Client: Which surface of the sporulation protein YabP, from Bacillota, does this antibody Fv cover?

Consultant: It covers a run of strands and loops that mixes hydrophobic and charged side chains, plus a helical stretch near the C-terminus. Every structure and binding effect here is a computed prediction, with no measurement behind it.

Client: These are my sequences, numbered sequentially along each chain.

Target: MNDDLANLGQNIILEDRSKLSISGVEQVDNFNENTISLGTVRGGITIKGEDLNISKLNLEDGNVIIDGTINSITYINKEATGGKGGGFLGKMFK

Starting design: VH: EVQLVESGGGLVQPGGSLRLSCAASGYSISTYHMHWVRQAPGKGLEWIGGIRPSDGDTIFSPKFKGRFTISADTSKNTAYLQMNSLRAEDTAVYYCARGSPSSGLDYWGQGTLVTVSS VL: DIQMTQSPSSLSASVGDRVTITCRASSSVRFSVFHWYQQKPGKAPKLLIYSFDTLASGVPSRFSGSRSGTDFTLTISSLQPEDFATYYCQQLSLYTGIVTFGQGTKVEIK

This is the structural model for those sequences.
């Protein structure tokens, strides 16, 4: 269903520099309180900030909400395969 | 459609062993995690652990580490729970359930009863 | 080591009542996902709500989920006869993969 998500386009909405909503998300590669890396239908996205948290994660509809202080949002044209977010959850299939 | 069917439950004496099976149909088990959850009579749900069947990596509730093991055979589309050194408090209905972090445990089997009694 | 405490443990209600069940995490949680399940006697649990507030397929719109801080709430806006069941919340840590269930809330007919 990744092709269906790509057909819907992608929105990024940042409210008050503290609530970041992203659509078209296919996977979460890496995360901690300062950095969250996502694989999306439009390429990789790296979010940097402080006191970050994923407050909603729904990969069935491709929606992620990130809370905290958002310092930067950067598209990266790399494959979303490079993080050290391994372990039980690191190989999540569909 | 997607179905999970547990088997292998029954009556076993304290100290014994039992292997439960969770046969999946309607999807490949390599595409989701598989979890084991138990429920003692009249009690709540208790998570035992899970497996990523594609590479066999597992995780367990700290309570069960050491006595129980979880495995999967993707060629048979089946996951397993091996229980050793069983005690009376292990008496419960044992469920398998598939899931992913974002979708929860969306399909459950019917459960298989394990009774540990002398 | 997060624990999920549901309140109330049980409640009695009439058809048509608004019912609210709260699941509280023992401490502030980061990188966690929350789900709700319904279980009727003699049956396997059934997923009701996943990822905090998304209704599972086929679940009536009278069910809703919400979050405020460490409190996670399941609401049934107008209780129906088929809603008398036990409800469980579930947390998953994205860091560890460890799953924790609340102790359950039994909803009984008054």
């Amino acid at each position: 269903m990744n092709d269906d998500l790509a057909n819907l386009g992608q929105n990024i909405i940042l409210e008050d520099r503290s609530k970041l909503s992203i659509s078209g998300v296919e996977q979460v590669d890496n995360f901690n309180e300062n950095t969250i890396s996502l694989g999306t239908v439009r390429g990789g996205i790296t979010i940097k900030g402080e006191d970050l948290n994923i407050s909603k994660l729904n990969l069935e509809d491709g929606n992620v909400i990130i809370d905290g202080t958002i310092n930067s949002i950067t598209y990266i044209n790399k494959e979303a395969t490079g993080g050290k977010g391994g372990g039980f959850l690191g190989k999540m299939f569909k | 459609e997607v179905q999970l069917v547990e088997s292998g439950g029954g009556l076993v004496q304290p100290g014994g062993s039992l292997r439960l099976s969770c046969a999946a149909s309607g999807y490949s088990i390599s595409t989701y995690h598989m979890h084991w959850v138990r429920q003692a009579p009249g009690k709540g749900l208790e998570w035992i652990g899970g497996i990523r069947p594609s590479d066999g990596d597992t995780i367990f509730s700290p309570k069960f580490k050491g006595r129980f093991t979880i495995s999967a055979d993707t060629s048979k589309n089946t996951a397993y729970l091996q229980m050793n050194s069983l005690r009376a408090e292990d008496t419960a209905v044992y469920y398998c359930a598939r899931g992913s972090p974002s979708s929860g445990l969306d399909y459950w089997g019917q459960g298989t009863l394990v009774t540990v009694s002398s | 080591d997060i624990q999920m405490t549901q309140s109330p443990s049980s409640l009695s209600a009439s058809v048509g009542d608004r019912v609210t069940i709260t699941c509280r995490a023992s401490s502030s949680v980061r990188f966690s996902v929350f789900h709700w399940y319904q279980q009727k006697p003699g049956k396997a649990p059934k997923l009701l709500i996943y990822s905090f507030d998304t209704l599972a397929s086929g679940v009536p719109s009278r069910f809703s989920g919400s979050r405020s801080g460490t409190d996670f709430t399941l609401t049934i806006s107008s209780l129906q006869p088929e809603d008398f069941a036990t409800y469980y919340c579930q947390q998953l840590s994205l860091y560890t993969g460890i799953v924790t269930f609340g102790q359950g809330t039994k909803v009984e007919i008054k």

The first round is heavy T31Q with light L94R. What do they replace?

Consultant: Heavy T31, in CDR-H1, grazes target F93, while light L94, in CDR-L3, rests against target F31, L57 and L89. The pair is predicted to be severely damaging, and no reliable pose emerges. Arginine probably fits poorly among those hydrophobic side chains, though neither replacement is tested alone. The starting design remains the reference, our best so far.

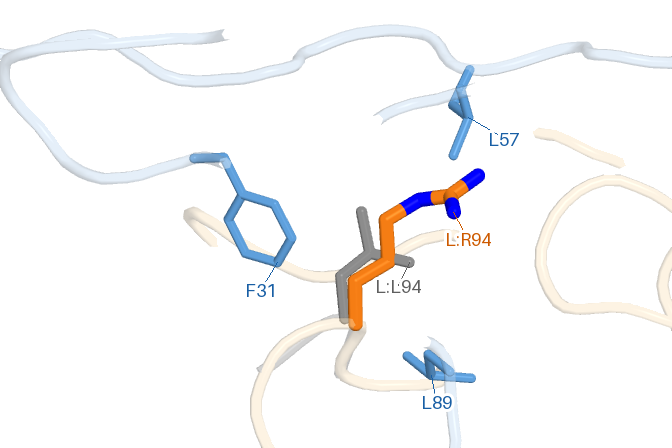
Light L94R laid onto the earlier pose near target F31, L57 and L89, with the old side chain gray, the new one orange and target residues blue. Only one of the repeated predictions is pictured each time, with dashes for its possible hydrogen bonds; the description keeps to bonds found in a majority of the models.

Client: What about heavy S100T?

Consultant: This CDR-H3 serine lies against target M92. Threonine is predicted to be advantageous and joins the reference. It only brushes target E60, while light L94 trades target L89 for M92 and light R30 leaves target E33. The branched side chain may settle the loop, since its own contacts hardly explain the gain.

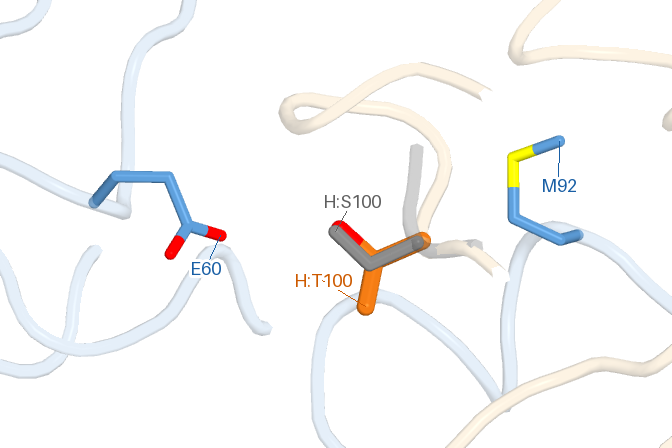
Heavy S100T with target E60 and M92.

Client: And light L92Y, in CDR-L3?

Consultant: The leucine sits against target M92. Its replacement is predicted to be damaging, so we keep leucine. Tyrosine finds no lasting contact, and although the heavy chain gains some packing, heavy P101 loses target L89 and light F31 loses target L52. The ring may be too bulky here.

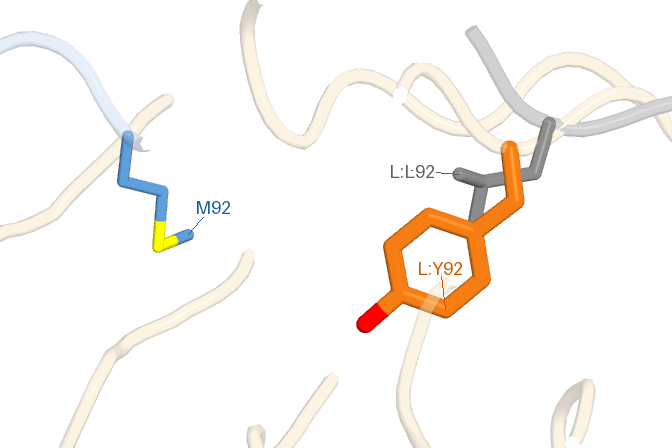
Light L92Y beside target M92.

Client: How does heavy S102Q fare?

Consultant: This CDR-H3 serine nestles against target L57, N58 and L59, hydrogen bonding to the L59 backbone. Glutamine is predicted to be damaging, and the reference stands. It still touches both leucines but loses target N58 and that bond. Its polar group probably reaches too far, and a new bond from light Y50 to target E60 does not compensate.

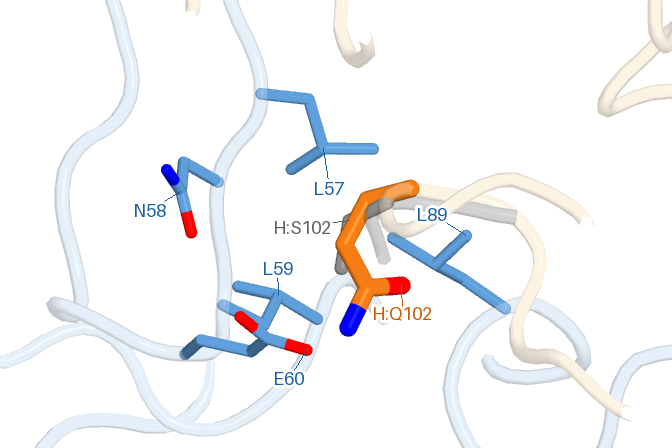
Heavy S102Q with target L57, N58, L59 and E60.

Client: What happens next door, with heavy S103R?

Consultant: The serine contacts target E60. Arginine is predicted to be damaging and is dropped. It does form a salt bridge with E60, but light Y50 loses that glutamate and light L94 loses target M92. An exposed charge pair may be worth less than the packing it disturbs.

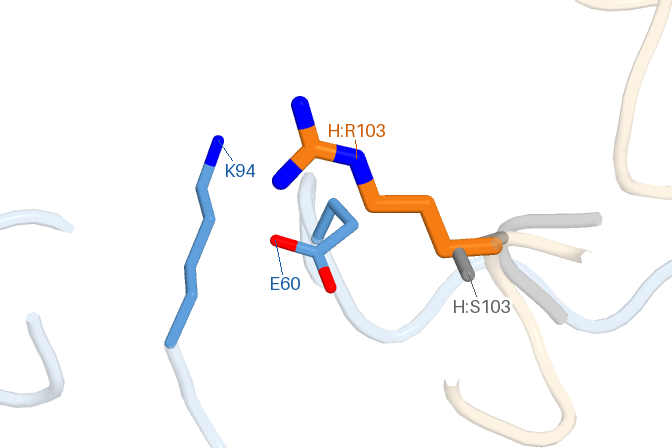
Heavy S103R with target E60 and K94.

Client: Does heavy I59P change anything?

Consultant: In the reference, this CDR-H2 isoleucine leans on target F93. Proline is predicted to be tolerated, with essentially no change, so isoleucine stays. Proline has no consistent target contact, which suggests this packing contributes little.

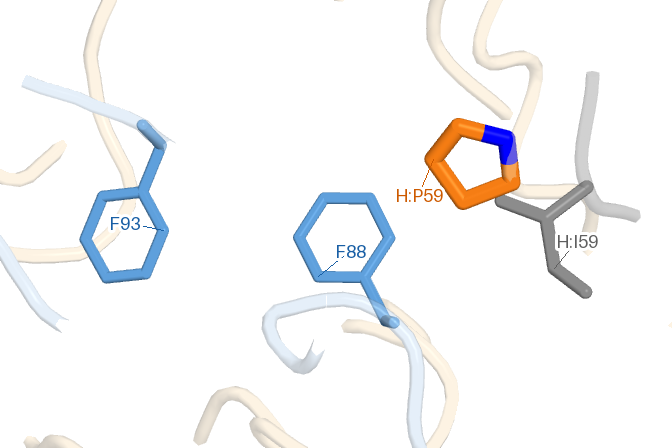
Heavy I59P near target F88 and F93.

Client: Next comes heavy G50T with light F31I.

Consultant: Heavy G50, in CDR-H2, scarcely reaches target F93. Light F31, in CDR-L1, packs among target F31, N32, I36, L52, N53 and I54, with a backbone hydrogen bond to N53. This combination is predicted to be very damaging and is discarded. No dependable pose remains. Losing so well surrounded a ring is a plausible cause, but this round cannot separate the replacements.

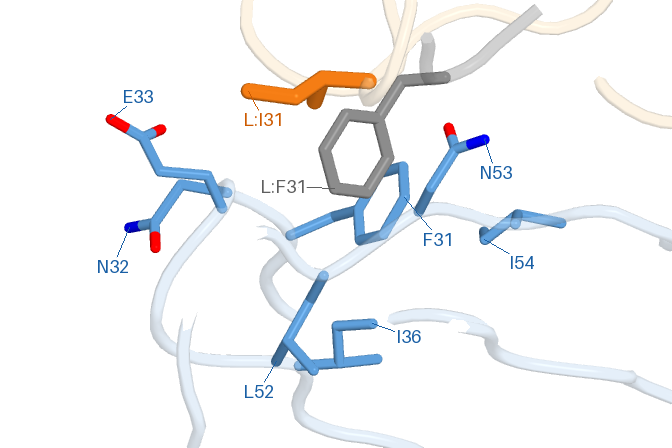
Light F31I among target F31, N32, I36, L52, N53 and I54.

Client: What of heavy P101K with light F52Y?

Consultant: The CDR-H3 proline touches target L89 and M92, and the CDR-L2 phenylalanine covers target S55 and K56. Together the replacements are predicted to be advantageous, and both enter the reference. The pose shifts: heavy K101 lies along target L59 and makes a backbone hydrogen bond to E60, while light Y52 keeps only target K56. Heavy T100 and S102 also engage E60, the serine through hydrogen bonds, though some packing elsewhere is lost. That polar network may explain the gain, but neither replacement can take sole credit.

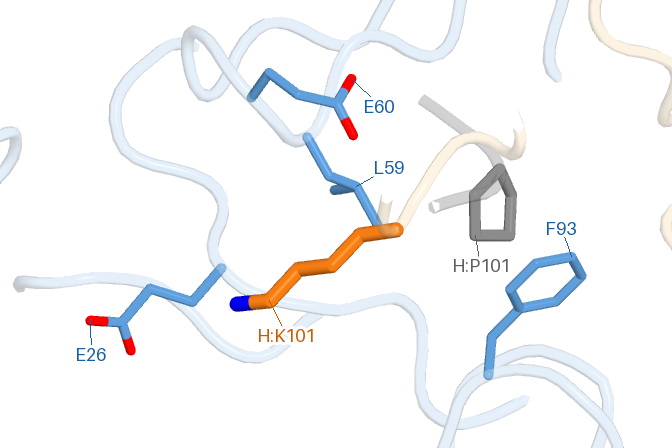
Heavy P101K near target E26, L59, E60 and F93, with the old binder laid onto the new pose.

Client: And light S51N/L94V?

Consultant: Light S51, in CDR-L2, hydrogen bonds to the target L57 backbone and touches N58. Light L94 now meets target F31, L57 and F88. The pair is predicted to be heavily damaging, so the reference holds. With no trustworthy pose, I can only suggest that valine is too short for its patch, or asparagine crowds the backbone, or both.

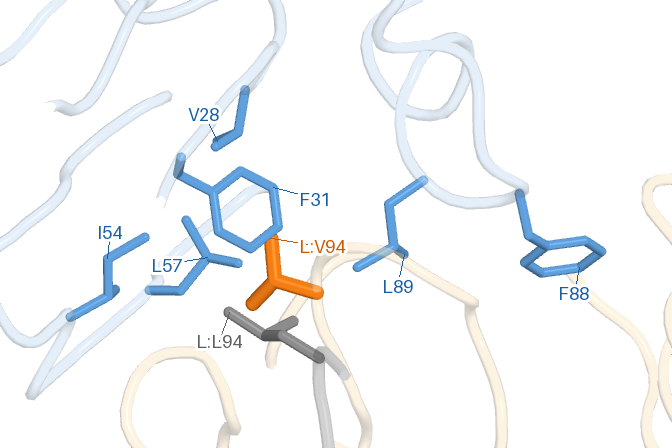
Light L94V with target F31, L57, F88 and neighbors.

Client: How about heavy S103G with light S51D?

Consultant: Heavy S103 now just skims target F93, and light S51 has the same bond to target L57. These replacements are predicted to be damaging, and neither is kept. Glycine brushes target L89, while aspartate forms a salt bridge with target K56 and bonds to the L57 and N58 backbone. The richer contacts do not explain the result. Glycine might loosen the loop, or partly burying a charge might cost too much.

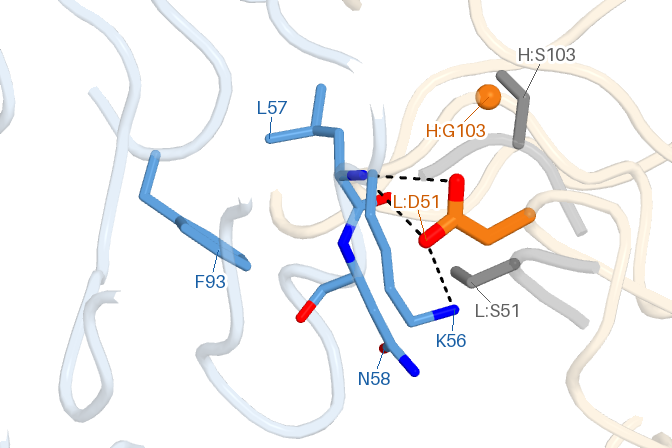
Light S51D and heavy S103G with target K56, L57, N58 and F93.

Client: Where does light T96H lead?

Consultant: This CDR-L3 threonine makes only glancing contact with target L89. Histidine is predicted to be tolerated, about level with the reference, which stays unchanged. Its contact is equally faint, so the position seems peripheral.

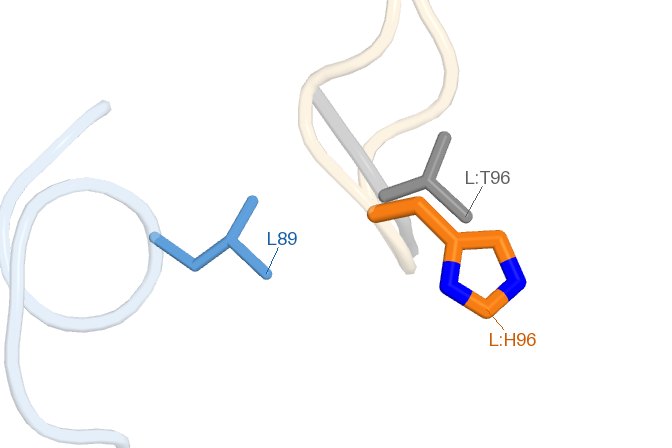
Light T96H beside target L89.

Client: And light L94M?

Consultant: Leucine still sits against target F31, L57 and F88. Methionine is predicted to be advantageous and is carried forward. It keeps target F31 and L57, leaves F88, and reaches I54 and F93. Heavy K101 also gains target K94, and light Y95 hydrogen bonds to target E33. A flexible, uncharged chain probably fills this hydrophobic patch better, consistent with the setbacks for pairs containing arginine or valine here.

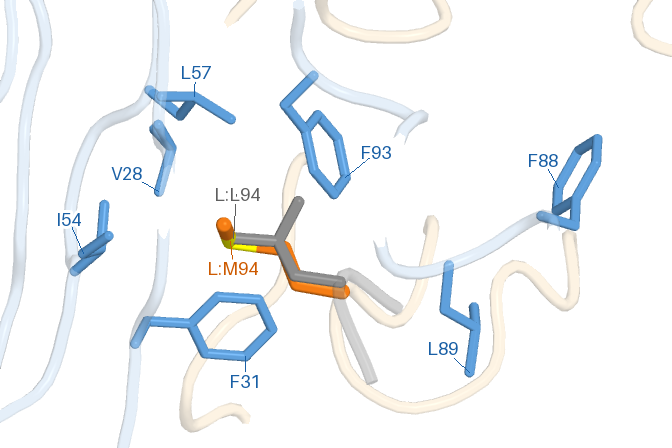
Light L94M with target F31, I54, L57, F88 and F93.

Client: What does light F31I do alone?

Consultant: The ring still occupies its site between target F31, I36, L52 and their neighbors. Isoleucine is predicted to be severely damaging, so phenylalanine stays. No credible pose is found, this time from a single replacement. Being hydrophobic is apparently not enough, and the site likely needs a broad, flat ring.

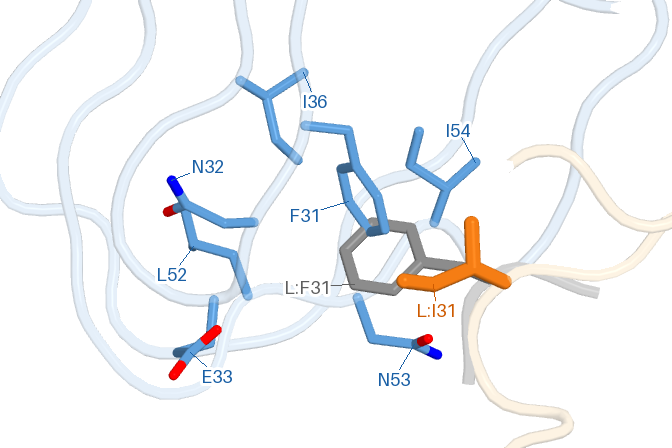
Light F31I with target F31, I36, L52, N53 and I54.

Client: Then light V33Y/G97F?

Consultant: The CDR-L1 valine touches target L57, and the CDR-L3 glycine lies just within reach of target L89 and M92. The pair is predicted to be strongly damaging and is set aside. There is no convincing pose to inspect. Either new ring could crowd the interface, and losing glycine could strain its loop.

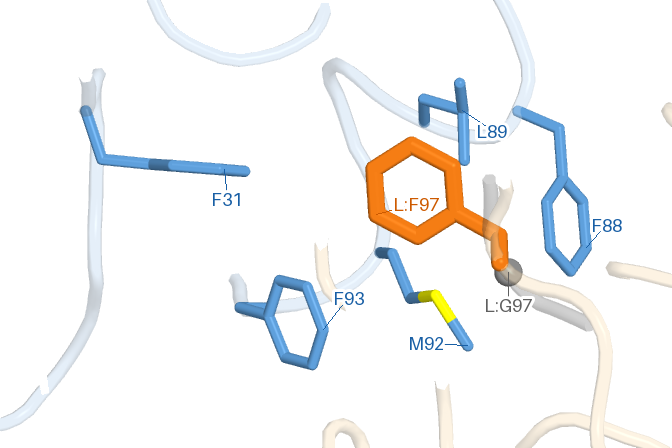
Light G97F laid onto the earlier pose near target F88, L89, M92 and F93.

Client: What about light L92Y on the current reference?

Consultant: Leucine now contacts both target M92 and F93. Tyrosine is again predicted to be damaging, and the reference is unchanged. It makes no stable contact, while heavy K101 loses target K94 and light R30 loses packing on target D51. The repeat in a different background supports a preference for the smaller aliphatic side chain.

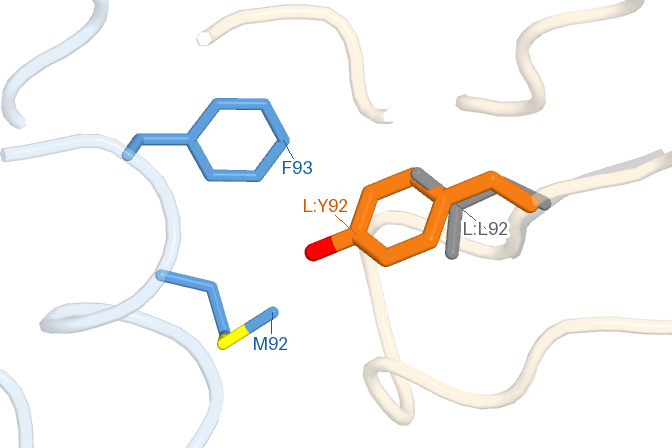
Light L92Y with target M92 and F93.

Client: Which design comes out best overall?

Consultant: The one carrying heavy S100T/P101K and light F52Y/L94M. It is predicted to bind far better than the start, with a confidently modelled interface.

Final design: VH: EVQLVESGGGLVQPGGSLRLSCAASGYSISTYHMHWVRQAPGKGLEWIGGIRPSDGDTIFSPKFKGRFTISADTSKNTAYLQMNSLRAEDTAVYYCARGTKSSGLDYWGQGTLVTVSS VL: DIQMTQSPSSLSASVGDRVTITCRASSSVRFSVFHWYQQKPGKAPKLLIYSYDTLASGVPSRFSGSRSGTDFTLTISSLQPEDFATYYCQQLSMYTGIVTFGQGTKVEIK

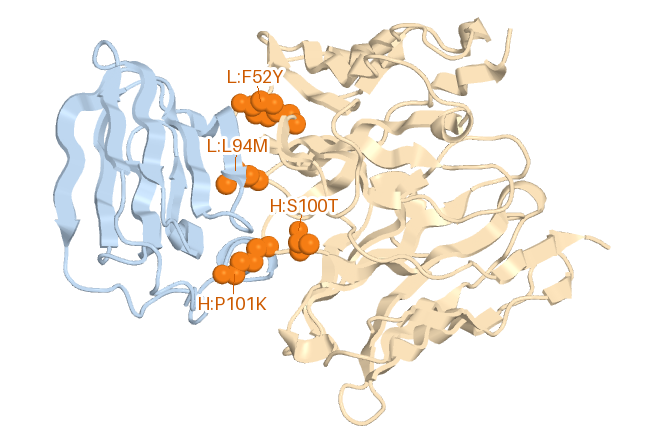
The final complex, with the target pale blue, the binder pale orange and side chains differing from the start as orange spheres.

Client: So what does this target want from a binder?

Consultant: The predictions favor a hydrophobic center: an aromatic ring at light 31 among target F31, I36 and L52, flexible methionine at light 94 reaching target I54, L57 and F93, and leucine at light 92 against target M92 and F93.

Along target L57 to E60, they favor short hydrogen bonding side chains, namely serine at heavy 102 and threonine at heavy 100. Heavy K101 and light Y52 are supported only as a pair, and serine is the safest choice at light 51 and heavy 103. Light D53 pairs with target K56, and light R30 and heavy R52 bond to target backbone, though no round tests those three. Heavy 59 and light 96 appear more forgiving.

The predictions argue against trading the light 31 ring for isoleucine, enlarging light 92 or heavy 102, and, less certainly, putting charge at light 94 or bulk at light 33 and 97. A new salt bridge alone is no reason to expect tighter binding.